User: The target is phosphoribosyl-AMP cyclohydrolase from Archaeoglobus fulgidus: MELQFDEKGLIPVITQDVKTKEVLMLAYANEEAIKLTLKTGFAHYWSRSRKKLWKKGETSGNVQRVVEIRYDCDCDALLYLVEQKGNACHTGNYSCFYRRLEGDEVRC

The starting binder is a nanobody: QLQLVESGGGLVQAGGSMRLSCAASGSLVINPMGWHRQAPGKQRELVAAINIFDTYYDDSVKGRFTISRDNTKNTVYLQMNSLKVEDTAVYYCARLFGLYAPADYWGQGTQVTVSS

Co-folded model of the target and the binder:
Amino acid sequence: MELQFDEKGLIPVITQDVKTKEVLMLAYANEEAIKLTLKTGFAHYWSRSRKKLWKKGETSGNVQRVVEIRYDCDCDALLYLVEQKGNACHTGNYSCFYRRLEGDEVRC
Amino acid sequence: QLQLVESGGGLVQAGGSMRLSCAASGSLVINPMGWHRQAPGKQRELVAAINIFDTYYDDSVKGRFTISRDNTKNTVYLQMNSLKVEDTAVYYCARLFGLYAPADYWGQGTQVTVSS
């Protein structure tokens, strides 16, 4: 099996709570982030904006213990099934997907 | 739902070879996987582990045992060569949180007996 990284060496990762099945976030990982995740059992990602590796929840304590990792049929996306400590979103919400797209405006 | 089914154990003479298989059923996963063994009167110990990047071997089996993975069959193998009487144990396939992290799911185990 060979994972298909994009031209920047990244693969998208969907993170889902293993118990509630709620989708918590979408982030990106490079090869080093995946290696750290598979070594430690805790989710690591690549920050596109900060251009660095980060362990989810290292500062907040809201870590993600990865129970299971799946990949899609084209090997170009990953699914992390996690035990989420606390809230996944830096806004203080359980999931980063807490807003509905309704009407004609997006509030970001 | 994940199921781990070991096969390939049995009786073998010292110096011989044996291949264990661990078939994972259910969803396709890329978690780290490992083989542990438990000899009579001893604690269960990690023998070998594998993820998509790296492998690990306990010093007692390095050079004699090889762990491998066939992702198309969702199966992990342990090839055991130059077997010694002290390799006698129940061998367990396990899903691991990480190469150095605990297992969260175990197979039923398969007996390997090495006779002199």

Where do they meet?

Reply: The site spans a target helix running from Glu31 to Thr40, a strand from Arg65 to Tyr71, and the N-terminal Met1 and Leu3. Broadly, the binder's CDR2 faces the helix, while CDR1 and CDR3 reach both helix and strand. Numbering is sequential along each chain and follows no antibody scheme. Every structure and binding outcome here is a computational prediction, not a measurement.

User: Take the starting design as the baseline. Binder Phe53 rests against target Glu31, Ile34, Lys35 and Leu38. What does Phe53 to Tyr do?

Reply: This design is predicted to bind far worse, and it has no reliable placement on the target. The added hydroxyl may be hard to accommodate in this sequence context.

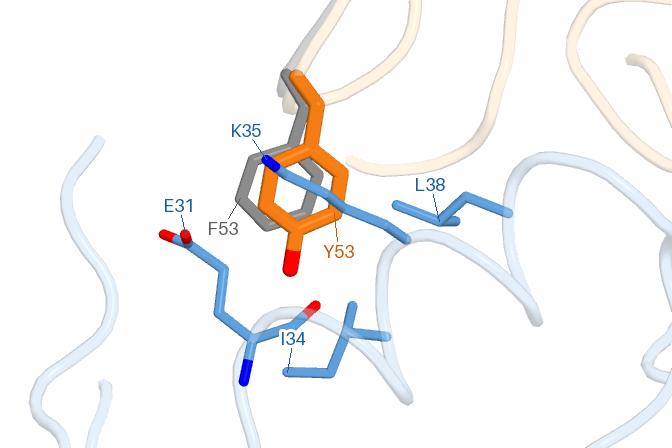
Phe53 to Tyr is overlaid on the baseline pose, with the old side chain gray, the new one orange, and target Glu31, Ile34, Lys35 and Leu38 blue. The close-ups each come from a single predicted structure, whose polar contacts are dashed; the discussion ignores those that don't recur across predictions.

User: Binder Pro32 touches target Leu38. How about Pro32 to Leu?

Reply: It ranks far worse, with no trustworthy binding geometry. Proline is compact and restricts the backbone, so it may hold CDR1 in a shape that leucine cannot.

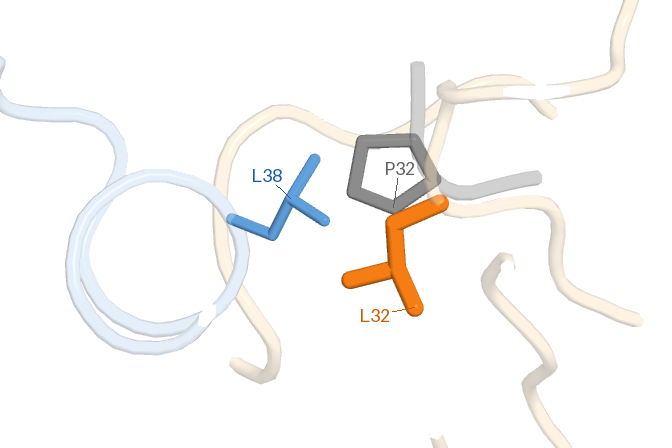
Pro32 to Leu is shown beside target Leu38.

User: And Phe97 to Glu, where the binder's ring lies against target Arg65 and Val67?

Reply: The mutation is predicted to be severely damaging, and the complex becomes uncertain. Glutamate could in principle pair with the arginine, but it probably cannot replace the ring's broad nonpolar surface.

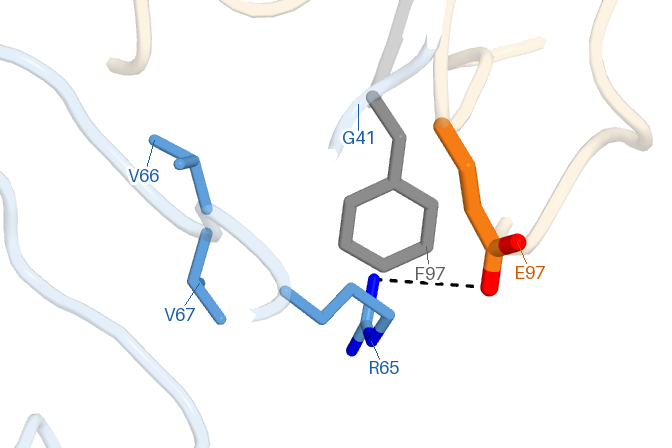
Phe97 to Glu appears with target Gly41, Arg65, Val66 and Val67.

User: Binder Asn51 also contacts target Leu38. What about Asn51 to Thr?

Reply: This design ranks better and becomes the baseline. Thr51 keeps that contact, and its methyl group plausibly suits a leucine better than a polar amide does. Elsewhere, binder Leu99 now leans on target Lys39, and binder Tyr100 gains a backbone-to-backbone hydrogen bond with the same lysine.

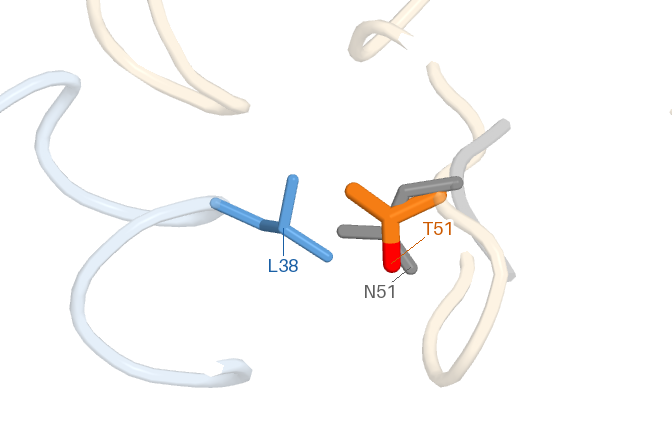
Asn51 to Thr is drawn next to target Leu38.

User: Binder Phe53 covers the target helix, and Phe97 covers target Arg65 and Val67. What if Phe53 to Gln comes with Phe97 to Leu?

Reply: The pair is predicted to bind much worse, leaving no dependable pose. Losing aromatic surface at both patches is a likely cause, though the two effects cannot be separated.

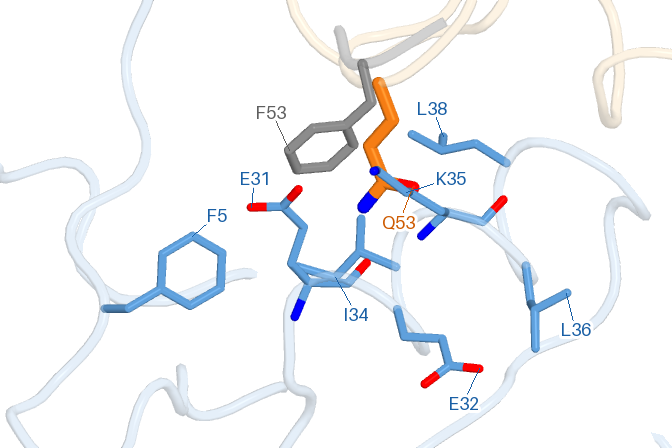
Phe53 to Gln is laid onto the baseline pose near target Glu31, Ile34, Lys35 and Leu38.

User: Binder Asp104 only grazes target Val67. How does Asp104 to Asn fare?

Reply: It is predicted to be advantageous and joins the baseline. Asn104 is just as marginal a neighbor of Val67, so the contacts do not explain the gain. Removing a negative charge near a strand that carries target Glu68 is one possible benefit.

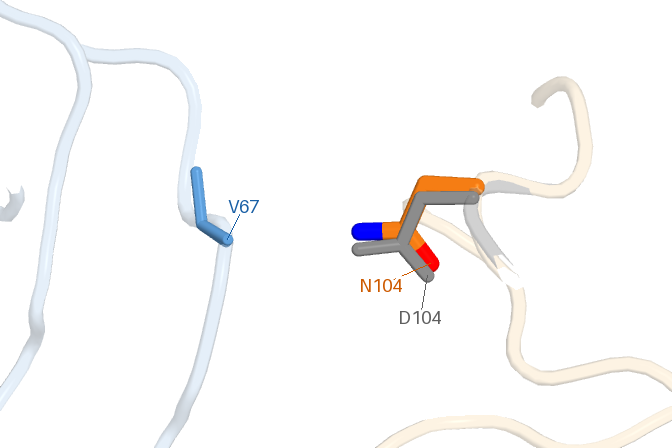
Asp104 to Asn is shown with target Val67.

User: Binder Asn31 hydrogen-bonds to the backbone of target Val67 and Ile69 and touches Glu68. What happens with Asn31 to Phe?

Reply: The design ranks far below the baseline and cannot be placed with confidence. A phenyl ring cannot make the amide's hydrogen bonds, and it may also crowd the strand.

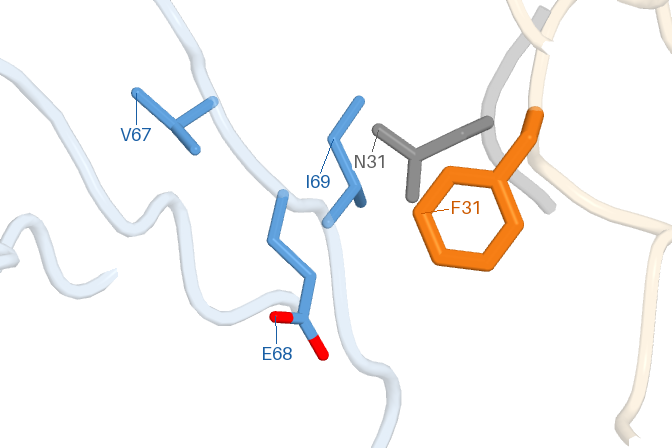
Asn31 to Phe faces target Val67, Glu68 and Ile69.

User: Consider Phe53 to Tyr together with Ala101 to Ser. Binder Phe53 sits on the target helix, while Ala101 brushes target Lys39 and Thr40.

Reply: This combination is predicted to bind better, and both mutations enter the baseline. Tyr53 keeps the ring's contacts and adds a hydrogen bond to target Glu31, while Ser101 bonds to the backbone of target Thr40. Binder Asn104 gains a hydrogen bond to target Val67's backbone, and binder Asn31 and Arg95 settle against target Ile69 and Glu68, respectively. Binder Tyr100 loses its backbone bond to target Lys39.

Tyr53 alone ranks far worse in the starting design, so its effect appears to depend on Ser101, the mutations already carried forward, or both. Neither new mutation can take sole credit.

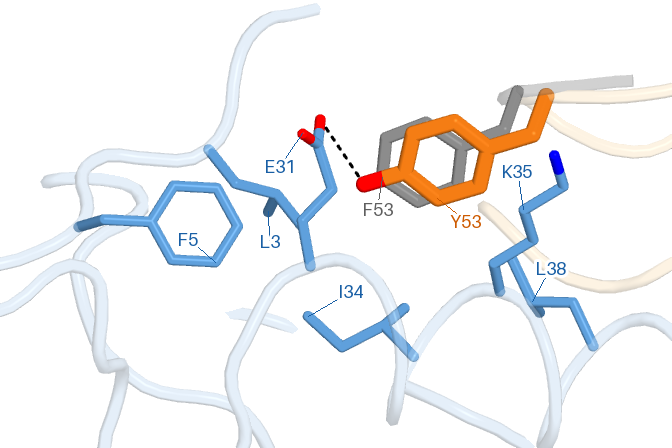
Phe53 to Tyr is shown among target Glu31, Ile34, Lys35 and Leu38.

User: Binder Ile30 nestles among target Met1, Ile69 and Tyr71. What does Ile30 to Thr give?

Reply: A design that ranks much worse. Thr30 still touches Ile69 and Tyr71 and adds a hydrogen bond to the Ile69 backbone. Binder Val29 also reaches target Tyr71, and binder Tyr100 regains its backbone bond. However, binder residues 30 and 71 both lose contact with target Met1, which suggests that covering this nonpolar patch matters more than extra hydrogen bonds.

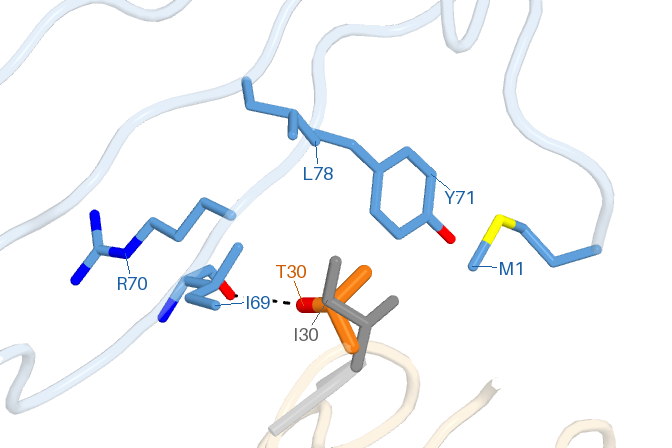
Ile30 to Thr appears with target Met1, Ile69, Tyr71 and Leu78.

User: Binder Asp54 has only glancing contact with target Lys35 and Lys39. What about Asp54 to Thr?

Reply: It is predicted to be highly damaging, and no credible pose emerges. Opposite charges attract without close packing, so the aspartate may be complementing those lysines.

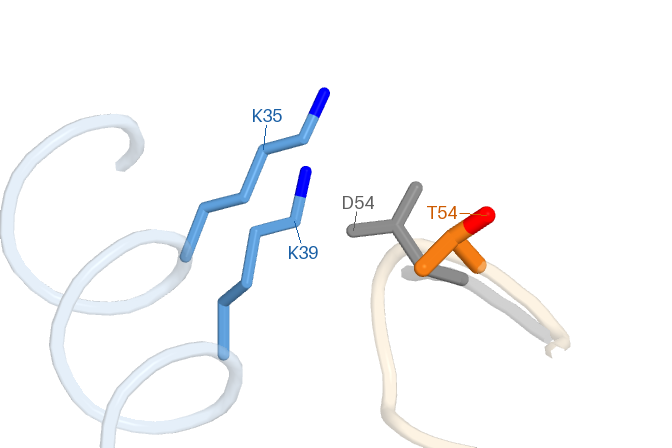
Asp54 to Thr is overlaid on the baseline pose near target Lys35 and Lys39.

User: Back at binder Pro32, against target Leu38, how does Pro32 to Gln do?

Reply: It ranks far worse, with its position on the target unresolved. A polar replacement thus fares poorly just as leucine does, consistent with a need for proline's shape.

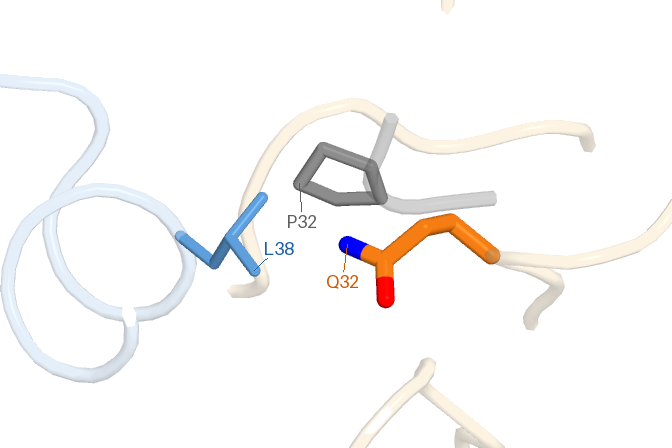
Pro32 to Gln is drawn beside target Leu38.

User: What of Phe97 to Arg, replacing the binder's ring over target Arg65 and Val67?

Reply: Predicted binding is much worse, and the docking is unreliable. The mutation removes the ring and probably brings like charges together.

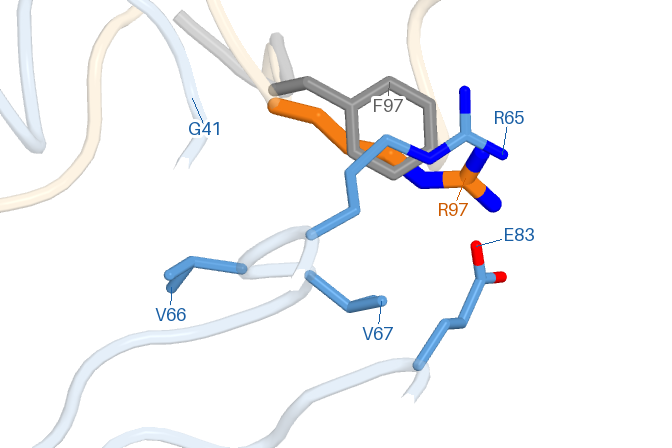
Phe97 to Arg is laid onto the baseline pose by target Arg65, Val67 and Glu83.

User: Binder Asn31 now touches target Glu68 and Ile69 and bonds to the latter's backbone. And Asn31 to Gly?

Reply: That is predicted to be very damaging, with no convincing complex. Glycine cannot crowd the strand, so the loss it shares with phenylalanine, the hydrogen-bonding amide, is the likelier explanation. It may loosen the loop as well.

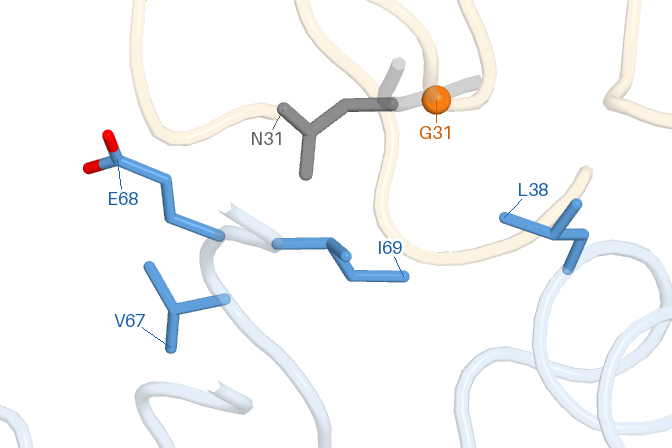
Asn31 to Gly is superimposed on the baseline pose with target Val67, Glu68 and Ile69.

User: Suppose Pro32 to Ile is paired with Phe97 to Tyr. The binder's proline meets target Leu38, and its phenylalanine meets target Arg65 and Val67.

Reply: The design ranks far worse. Both new side chains keep those partners, but binder Asn31 loses its packing against target Ile69, binder Ile52 leaves target Leu38, and binder Tyr53 loses its hydrogen bond to target Glu31. This suggests a shift across neighboring loops, which cannot be assigned to either mutation alone.

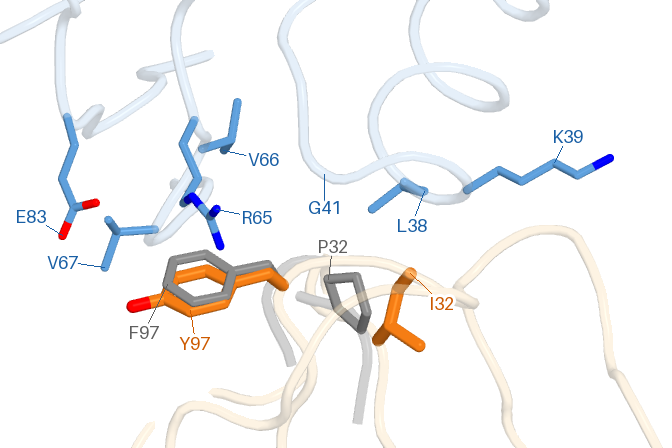
Pro32 to Ile and Phe97 to Tyr are shown with target Leu38, Arg65 and Val67.

User: Binder Leu99 makes backbone hydrogen bonds with target Leu38 and Lys39 and lies along that lysine. What does Leu99 to Asp do?

Reply: It is predicted to bind far worse, and its placement is uncertain. Despite the nearby positive charge, leucine may be the better partner because it covers the lysine's hydrocarbon stem and shelters the backbone bonds.

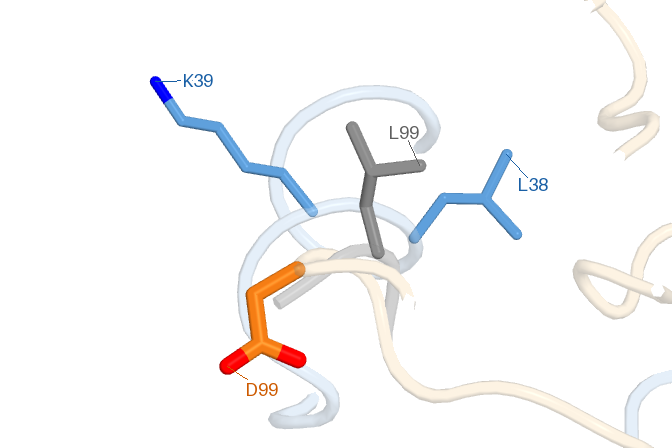
Leu99 to Asp appears next to target Leu38 and Lys39.

User: How about Asp54 to Trp with Tyr100 to Phe? Binder Asp54 skims target Lys35 and Lys39, and binder Tyr100 rests on Lys39.

Reply: Together they rank much worse and give no well-defined pose. Losing the negative charge would fit the Thr54 result, but tryptophan's bulk or the missing tyrosine hydroxyl could also contribute.

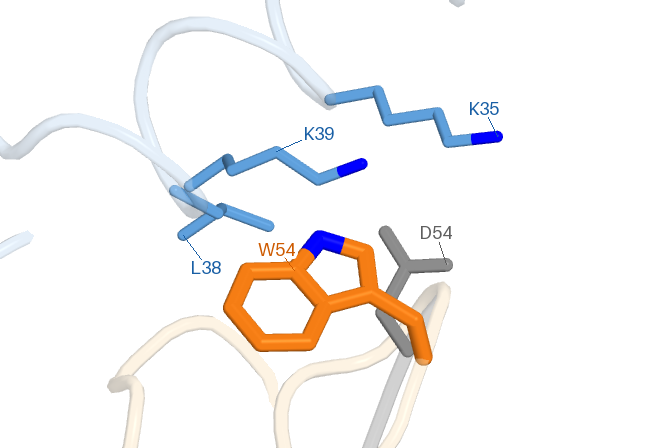
Asp54 to Trp is overlaid on the baseline pose beside target Lys35, Leu38 and Lys39.

User: Which design ranks best overall?

Reply: The one carrying Asn51 to Thr, Phe53 to Tyr, Ala101 to Ser and Asp104 to Asn: QLQLVESGGGLVQAGGSMRLSCAASGSLVINPMGWHRQAPGKQRELVAAITIYDTYYDDSVKGRFTISRDNTKNTVYLQMNSLKVEDTAVYYCARLFGLYSPANYWGQGTQVTVSS

It is predicted to bind far better than the starting design, and its interface is modelled with confidence.

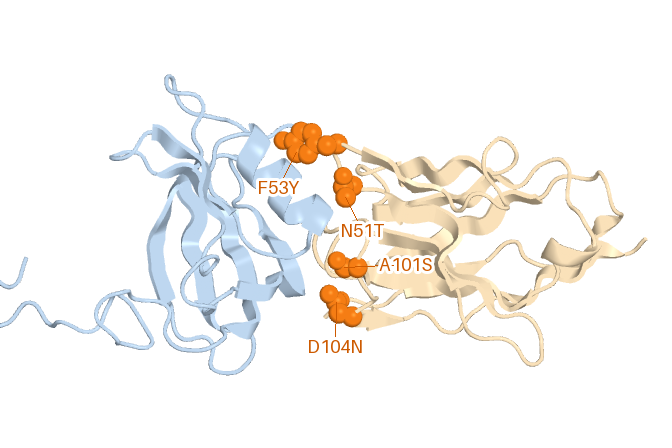
The whole final complex has the target in pale blue and the binder in pale orange, with side chains that differ from the start as orange spheres.

User: So what does this target want from a binder?

Reply: On the helix, the predictions favor surrounding target Leu38 with binder Pro32, Thr51, Ile52 and an aromatic ring at 53. Tyrosine there is favored only in the design that also has Thr51, Ser101 and Asn104. Binder Leu99 and Tyr100 cover target Lys39, Ser101 offers a hydroxyl to the target backbone, and an acidic residue at binder position 54 appears to suit the nearby lysines.

Along the strand, they favor the amides of binder Asn31 and Asn104 for bonding to the target backbone, phenylalanine at 97 over target Arg65 and Val67, and nonpolar Ile30 reaching target Met1. Binder Arg95 forms a salt bridge with target Glu68, although no mutation tests it.

The predictions argue against putting charges at binder position 97 or an aspartate at 99, replacing Asn31, Pro32 or Asp54, and trading the nonpolar contact of Ile30 for a hydrogen bond.